The target is a carboxymuconolactone decarboxylase-like domain-containing protein from Bacillariophyta.

Target sequence: MSTTKKNQGDADDERNYAYVPTSTNFSARYAGPTQLTPEQETLRQSILASRPHTGLSGPFGPWLAVPPIANPSQQLGRVVRYETSLKFRESELVILLTGAKYKSEAEFDIHVQEARRAGVGWDVIHSIPRGKLLSGTTVGGRPLPKDEVEFSLENVKKCMIPMLENEHEECKVQVDETDTTNIEEARRRTKEREVSILLFAAELLDRSTVTDETYAQTKEVLGDDSVLVEITAIIGYYAYVGMTLNVFRIPSAMPPMS

Starting nanobody, numbered sequentially along the chain: EVQLVESGGGLVQPGRSLTLSCAASGFTIEYASLGWYRQAPGKQRELVAAIKHRYTNYADSVKGRFTISRDNAKNSIYLQMNSLRPEDTALYYCAIGDQRAAYELTRGFVLYWGQGTQVTVSS

Folding the sequences together gives this model.
């Protein structure tokens, strides 16, 4: 097996992109304590130990100022990001919708790179309705489209869902390798599952609840109420993260996407 | 330096059991996606089993017969193979994936591979 193919497409190159924890595009309003107490240092080490691949960035600085808040917050973050039944691609799409809803540039920027690592195509990412950015920020170092569309359930349906559904033909979608059924049927089920998750998440973000109909339809596709609990927890956690990043003006720790 | 050392392969009769082990060093497995892949002669390498925290995933052909497990204290991954069949004959690879990988441990997220241990099921 060849270990690398540099020309296999932008997704493969971006999946190998190393995380860089520092941005110099603007200064944080508050990035956290500059000198740590022994308690804060112990907690910092715990956060790093449980995240061997991603490190410490984003909301953890401000959170460290208050260890009784920081520790449960970082534990919940680990669980909702890495320890659910959702696929990497599924959770990153939900996080992007949450970042769009809460207009968190840093959350969105970080998770564009994660979504690319998960195989989400640029057409899908650019179709996410997020409206005008907060003043003085950029999205992943790329200029925004001239006519940004505001976040709403209707705009997710109109702008994003068609791009996700068409991605099968134009993007490299990773399929569950343990699925031994026909590859075409496996791709269809993957797409149906993703659409259901996104519509559930968009409705919840836009309306603060979901109808009985949306709940039942999503549960039918996903198979278990527990998955809906996981999606809800991801949304709630990343709303908290997004507001933290906004209030304290934490810059994206990722380098600009090219 | 990350190293994965598989052991426990060998020649066994159909219907018997075998336990594969993989000891990891240079990497703490607690938060990773972990798995076993296999490759039979002339076939593509395929996922056999994966585990991440409390979630597991198994290939249909081994479900109910094989069990993946881990021991975080020993930094080791195991595959219990029961009711072995000739079609289970393959070179078995331990795999450690990126923390971002789900419990399916798709090949694109594997960071480290073992050298493999041969399992042969034959009368």
């Amino acid at each position: 097996m060849s270990t690398t193919k540099k020309n296999q497409g932008d997704a493969d190159d971006e999946r190998n992109y190393a995380y860089v924890p520092t941005s110099t595009n603007f200064s944080a309003r508050y990035a956290g304590p500059t000198q740590l107490t022994p308690e804060q240092e112990t907690l910092r080490q715990s956060i790093l130990a449980s995240r061997p691949h991603t490190g410490l960035s984003g909301p953890f600085g401000p959170w460290l100022a208050v260890p009784p808040i920081a520790n449960p917050s970082q534990q919940l973050g680990r669980v909702v990001r890495y320890e659910t039944s959702l696929k990497f691609r599924e959770s990153e799409l939900v996080i992007l919708l949450t970042g769009a809803k809460y207009k968190s540039e840093a959350e969105f920027d970080i998770h564009v790179q994660e979504a690319r690592r998960a195989g989400v195509g640029w057409d899908v990412i650019h179709s996410i309705p997020r409206g005008k950015l907060l003043s003085g920020t950029t999205v992943g170092g790329r200029p925004l489209p001239k006519d940004e569309v505001e976040f709403s359930l209707e705009n997710v349906k109109k702008c994003m869902i068609p791009m996700l559904e068409n991605e099968h033909e134009e993007c490299k979608v990773q399929v569950d390798e343990t699925d031994t059924t026909n590859i075409e049927e496996a791709r269809r089920r993957t797409k149906e599952r993703e659409v259901s998750i996104l519509l559930f998440a968009a409705e919840l973000l836009d309306r603060s609840t979901v109808t009985d109909e949306t709940y039942a339809q999503t549960k039918e596709v996903l198979g278990d109420d527990s998955v809906l609990v996981e999606i809800t927890a991801i949304i709630g956690y990343y709303a908290y993260v997004g507001m933290t990043l906004n209030v304290f003006r934490i810059p994206s720790a990722m380098p600009p996407m090219s | 330096e990350v190293q994965l050392v598989e052991s426990g392969g060998g020649l066994v009769q159909p219907g018997r059991s075998l336990t594969l082990s993989c000891a990891a060093s240079g990497f703490t497995i607690e938060y990773a996606s972990l798995g076993w892949y296999r490759q039979a002669p002339g076939k593509q390498r395929e996922l056999v089993a994966a585990i991440k925290h409390r979630y597991t995933n198994y290939a249909d052909s081994v479900k109910g017969r094989f069990t993946i497990s881990r021991d975080n204290a020993k930094n080791s991954i195991y595959l219990q193979m029961n009711s072995l069949r000739p079609e289970d004959t393959a070179l078995y690879y331990c795999a450690i994936g990126d923390q971002r990988a789900a419990y399916e441990l798709t090949r694109g997220f594997v960071l480290y591979w073992g050298q493999g241990t041969q399992v042969t099921v034959s009368s």

Every structure and binding outcome here was computed rather than measured.

## Variant 1: D98T and Y103V

With D98T and Y103V in CDR3, predicted affinity was lower than for the starting design, which remained the baseline. D98 had only grazed target H53, while Y103 had rested against target S85. The variant could not be placed reliably on the target. Valine may lack the reach of the tyrosine ring, but either mutation could have been responsible.

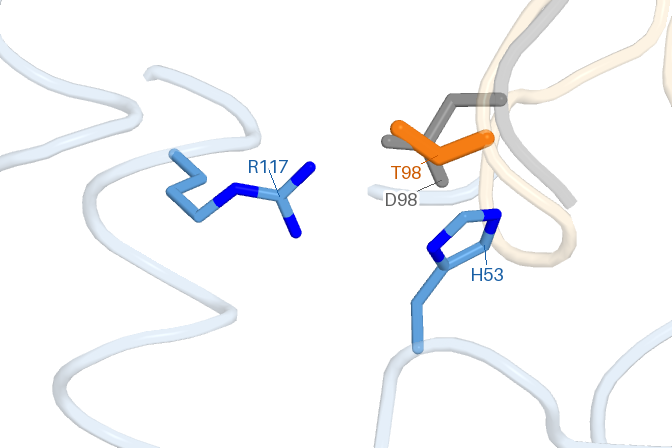
D98T is shown near target H53 and R117, with the old side chain gray, the new one orange and target residues blue. Throughout, dashed lines are the polar contacts of just the one model drawn; the discussion ignores those that don't recur across predictions.

## Variant 2: H53R and R107K

H53R in CDR2 and R107K in CDR3 were together expected to reduce affinity. Binder H53 had packed against target E83, and the backbone of R107 had hydrogen-bonded to target E177. Arginine might seem a natural partner for glutamate, but it is longer than histidine and needs room. No dependable pose emerged to show what it did.

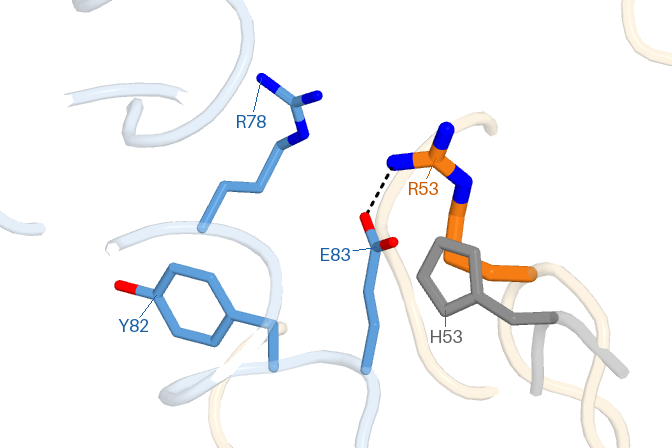
Binder mutation H53R is shown with target R78, Y82 and E83.

## Variant 3: Q99I and E104R

The CDR3 pair Q99I and E104R was inferior by the score. Q99 had hydrogen-bonded to the backbone of target S50, and E104 had formed a salt bridge with target K87. The new pose was uncertain, but both mutations plausibly cost something: an isoleucine side chain cannot hydrogen-bond, and arginine would bring a positive charge toward the lysine.

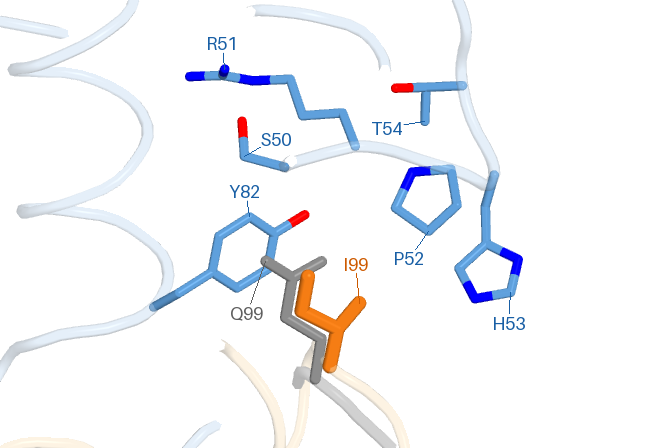
Q99I appears beside target residues S50 to T54 and Y82.

## Variant 4: A32S

A32S in CDR1 was expected to enhance affinity, and this variant became the baseline. Alanine had made no consistent contact, whereas serine lightly touched target H53. Elsewhere, binder K52 lost its packing against target Y82. A small hydroxyl group may suit the polar histidine ring, although so faint a contact does not fully explain the gain.

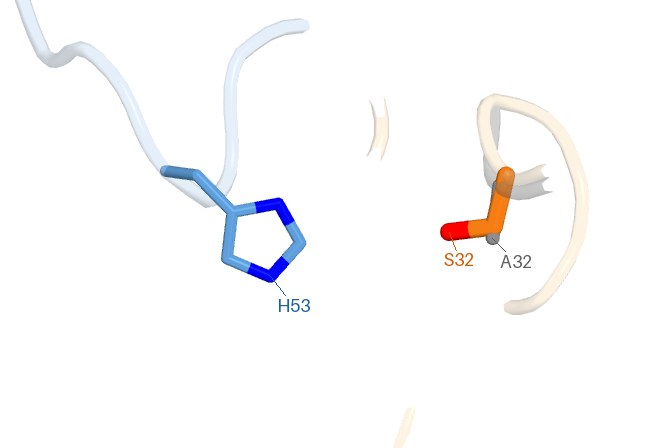
A32S is shown next to target H53.

## Variant 5: H53A and Q99P

Combining H53A with Q99P gave a much lower predicted affinity and no trustworthy pose. In the baseline, binder H53 both packed against and hydrogen-bonded to target E83, while Q99 bonded to the backbone of target S50 and, through its own backbone, to target H53. Alanine and proline have no polar side-chain groups, so hydrogen bonds were probably lost at both sites.

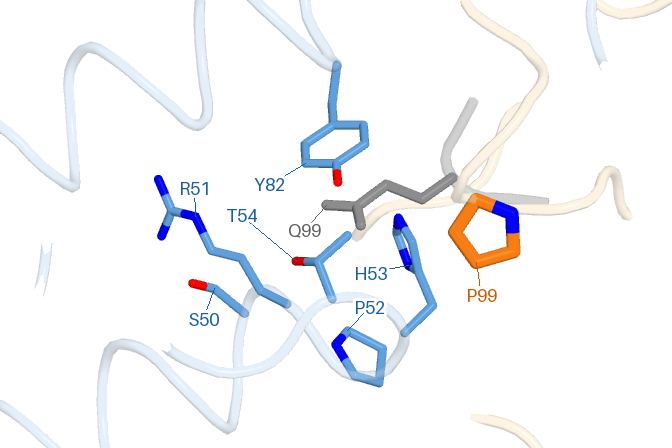
Q99P is drawn with target S50, P52, H53 and Y82.

## Variant 6: H53E and R107Y

The variant carrying H53E and R107Y was expected to be a far weaker binder. Glutamate replaced the histidine that had bonded to target E83, possibly setting two negative charges against each other. R107 had only brushed target E177, though a bulky tyrosine could have disturbed CDR3. With no reliable pose, neither explanation could be confirmed.

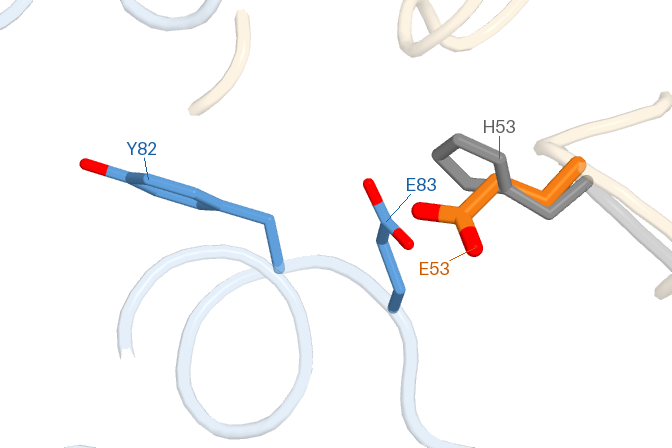
H53E is shown near target Y82 and E83, with the variant laid onto the baseline's pose.

## Variant 7: F27N and R100K

F27N in CDR1 with R100K in CDR3 was far inferior by the score. F27 had lain against target H53, and R100 had packed against target F88 and R117 while forming a salt bridge with target E114. The new contacts were unresolved. Asparagine gives up the aromatic face, and lysine keeps the charge without arginine's flat guanidinium group, so both may have packed less well.

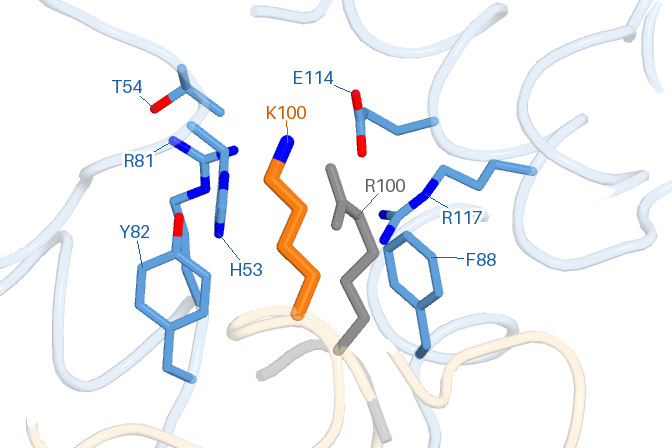
R100K appears among target R81, Y82, F88, E114 and R117.

## Variant 8: H53F and Q99P

H53F and Q99P were expected to reduce affinity sharply, and no convincing complex was modelled. Phenylalanine keeps a ring at binder position 53 but cannot reproduce the hydrogen bond to target E83. Because Q99P was also present in variant 5, neither result revealed how well position 53 alone tolerated change.

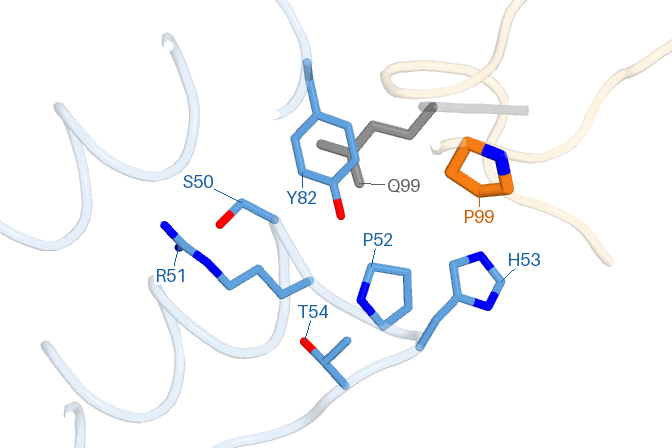
Q99P is shown against target residues S50 to T54 and Y82.

## Variant 9: T106P and R107K

Predicted affinity was higher with T106P and R107K in CDR3, and both joined A32S in the baseline. Proline skimmed target Q174, as threonine had, while lysine lost arginine's marginal contact with target E177. These contacts do not explain the improvement. Proline may have stiffened the loop in a useful shape, but its effect was not separated from that of R107K.

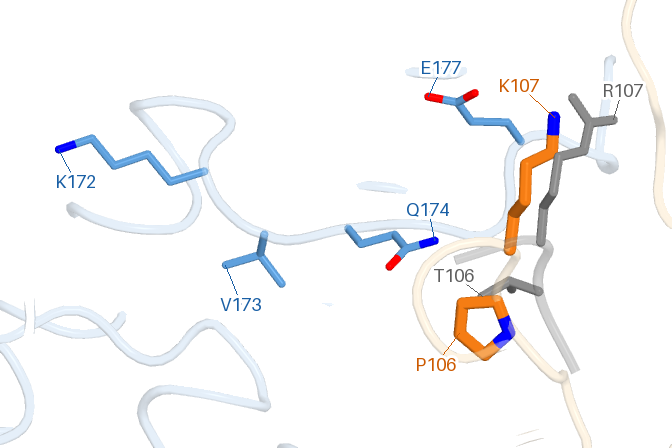
T106P and R107K are shown with target K172, V173, Q174 and E177.

## Variant 10: Q99I and P106N

Q99I together with P106N was expected to make a much weaker binder. Isoleucine removed the amide suited to bonding with the backbone of target S50, and asparagine replaced the newly adopted proline near target Q174. The pose was unreliable, so a lost polar anchor and a looser loop remained only possible causes.

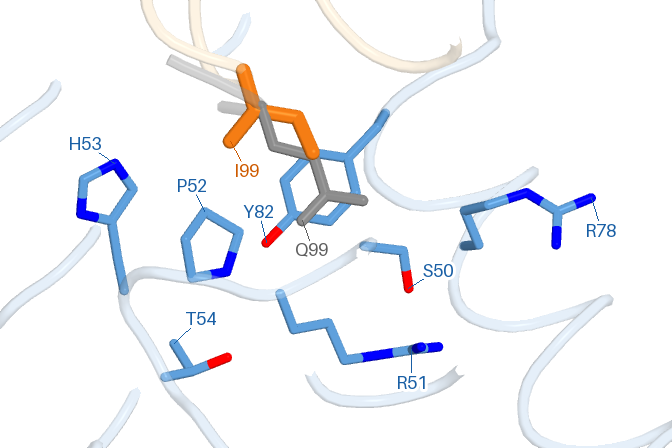
Q99I is drawn near target S50, H53, R78 and Y82.

## Variant 11: Y55N and L111Y

For Y55N in CDR2 plus L111Y in CDR3, predicted affinity was far lower. Y55 had packed against target T84 and S85 and hydrogen-bonded to target E230, while L111 had leaned on target H53. No clear placement emerged. Asparagine is probably too short to span the tyrosine's contacts, and a large ring at position 111 may have crowded the histidine.

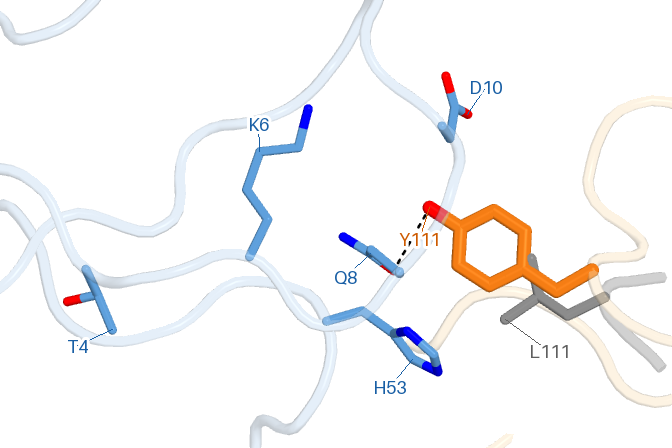
L111Y appears with target T4, K6, Q8, D10 and H53.

## Variant 12: Y31L

The single CDR1 mutation Y31L was expected to reduce affinity greatly. Tyrosine had packed against target S50 and R78, both in helices, whereas leucine reached only S50. Target H53 also lost its packing with binder F27 and L111 and its hydrogen bond to the Q99 backbone. This suggests that the tyrosine helped seat neighbouring parts of the binder as well as making its own contacts.

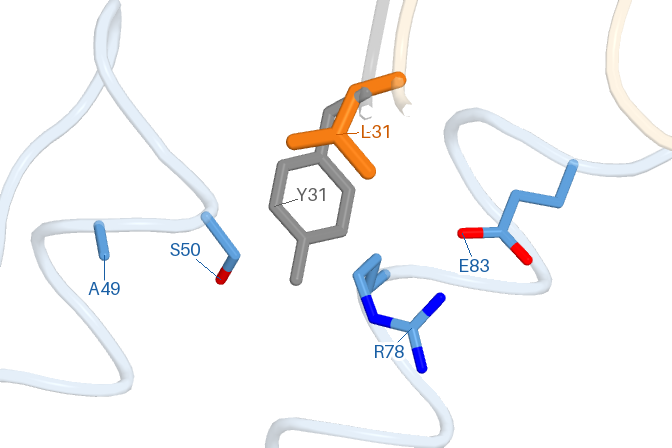
Y31L is shown beside target A49, S50, R78 and E83.

## Variant 13: Y55Q and R100S

By the score, Y55Q with R100S was greatly inferior to the baseline, and its pose was uncertain. Glutamine can hydrogen-bond but lacks the ring that had covered target T84 and S85. Serine has neither the charge to pair with target E114 nor arginine's reach toward target F88. Either loss could have mattered.

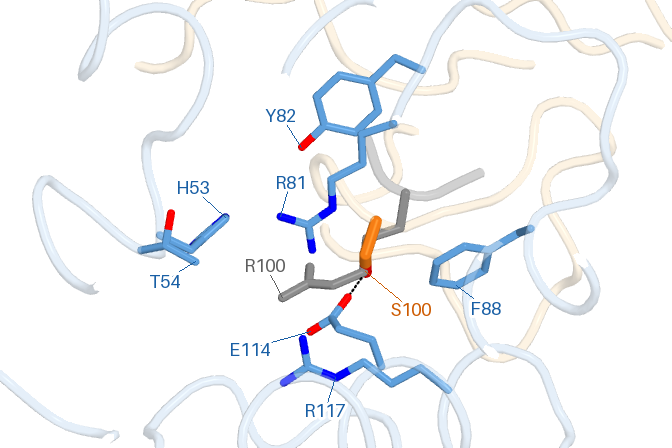
R100S is drawn among target R81, F88, E114 and R117.

## Variant 14: R100Y

R100Y alone gave a much lower predicted affinity, with no dependable pose. Arginine had sat close to the positive target residues R81 and R117, so a neutral ring might have eased repulsion while still packing against target F88. The result suggests that arginine's shape and its salt bridge with target E114 outweighed that repulsion.

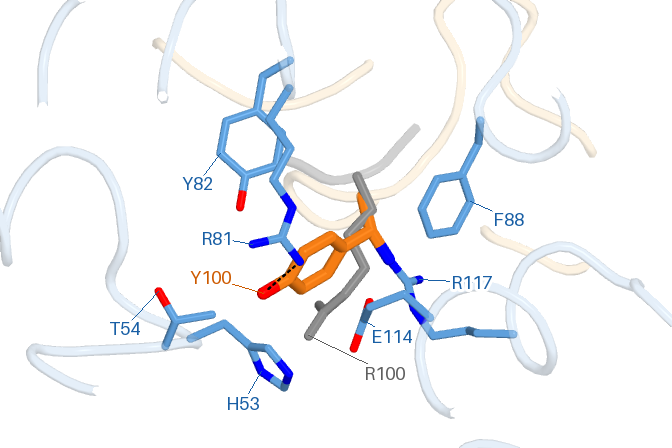
R100Y appears with target R81, Y82, F88, E114 and R117.

## Variant 15: S32D and R100K

With S32D and R100K, the nanobody was expected to be a far weaker binder and could not be positioned reliably. Aspartate added a charge where serine had lightly met target H53. Lysine could in principle still pair with target E114, so this result, like variant 7, hinted that charge alone was insufficient. However, R100K was never tested by itself.

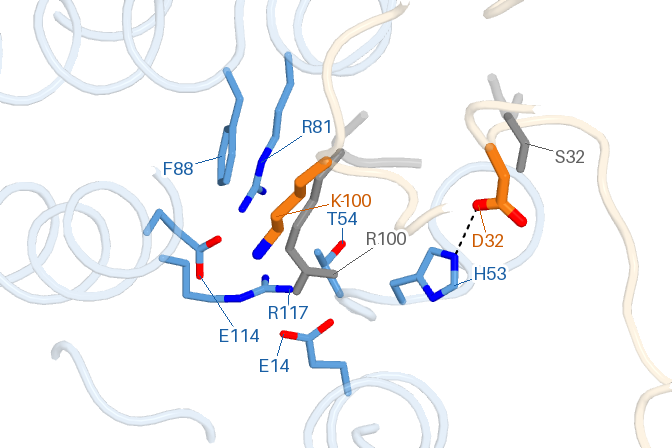
R100K and S32D are shown with target E14, H53, F88, E114 and R117.

## Variant 16: Q99P

On its own, Q99P was expected to reduce affinity severely, leaving no credible pose. Proline lacks both glutamine's side-chain amide and a backbone NH, and it restricts loop shape. It probably disrupted the hydrogen bonds to target S50 and H53 and the packing against target Y82. This mutation alone could therefore account for the large losses in variants 5 and 8.

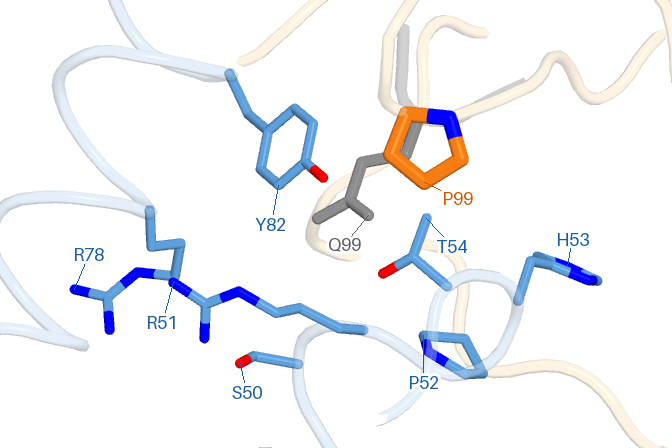
Q99P is drawn beside target residues S50 to T54, R78 and Y82.

## Variant 17: K52S and L111I

K52S in CDR2 with L111I in CDR3 was far superior by the score, and both were kept. In the baseline, K52 had packed against target Y82 and hydrogen-bonded to its backbone, whereas serine made no lasting contact. Isoleucine retained leucine's packing against target H53.

The new contacts appeared elsewhere. Binder Y31 packed against target P52, S32 hydrogen-bonded to target H53, and Y103 bonded to the backbone of target S85, although the Q99 backbone lost its bond to target H53. The smaller residue at 52, the different branching at 111, or both may have let the loops settle more snugly.

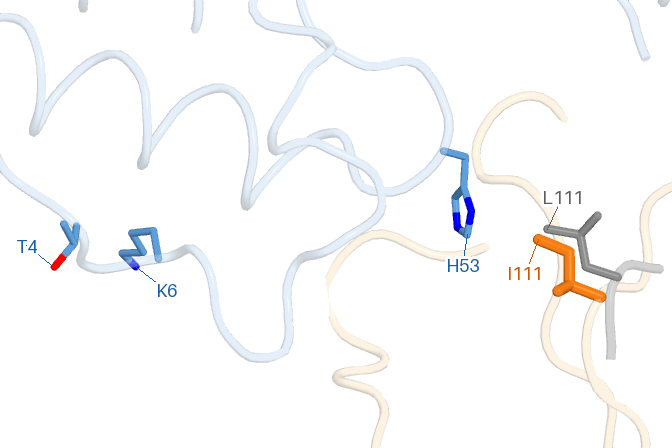
L111I is shown with target T4, K6 and H53.

## What the predictions favor

The best design overall was variant 17, carrying A32S, K52S, T106P, R107K and L111I. Its interface was modelled with confidence, and its predicted affinity was far higher than that of the start.

Final sequence: EVQLVESGGGLVQPGRSLTLSCAASGFTIEYSSLGWYRQAPGKQRELVAAISHRYTNYADSVKGRFTISRDNAKNSIYLQMNSLRPEDTALYYCAIGDQRAAYELPKGFVIYWGQGTQVTVSS

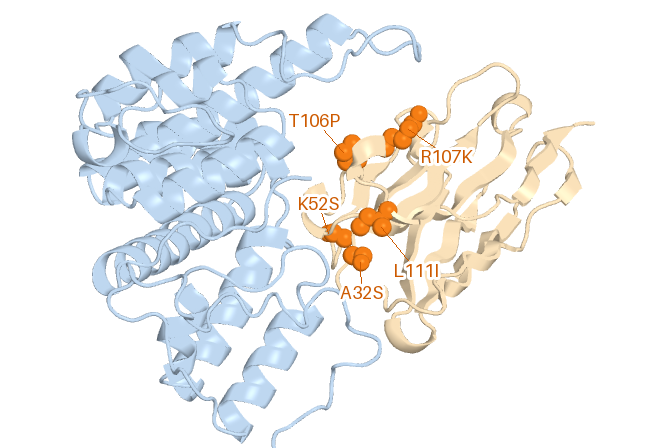
The whole final complex is shown with the target pale blue, the binder pale orange and side chains that differ from the start as orange spheres.

The predictions favor a binder that surrounds the target's loop residue H53, using an aromatic ring at 27, a small hydrogen-bonding residue at 32 and a branched aliphatic residue at 111, with D98 alongside. Single mutations most directly support serine at 32, tyrosine at 31 to span target S50 and R78, glutamine at 99 to bond with the S50 backbone, and arginine at 100 to engage target F88 and E114.

Support for other positions comes only from paired mutations. These favor binder H53 against target E83, Y55 across target T84 and S85 with a bond to E230, Y103 beside target S85, and E104 beside target K87. They also favor a small residue at 52, and proline at 106 with lysine at 107. Binder F109 packed against target F88 but was never varied.

The clearest things to avoid are proline at 99, leucine in place of the ring at 31, and loss of arginine at 100. More tentatively, the predictions disfavor an acidic residue facing target E83 or a basic one facing target K87.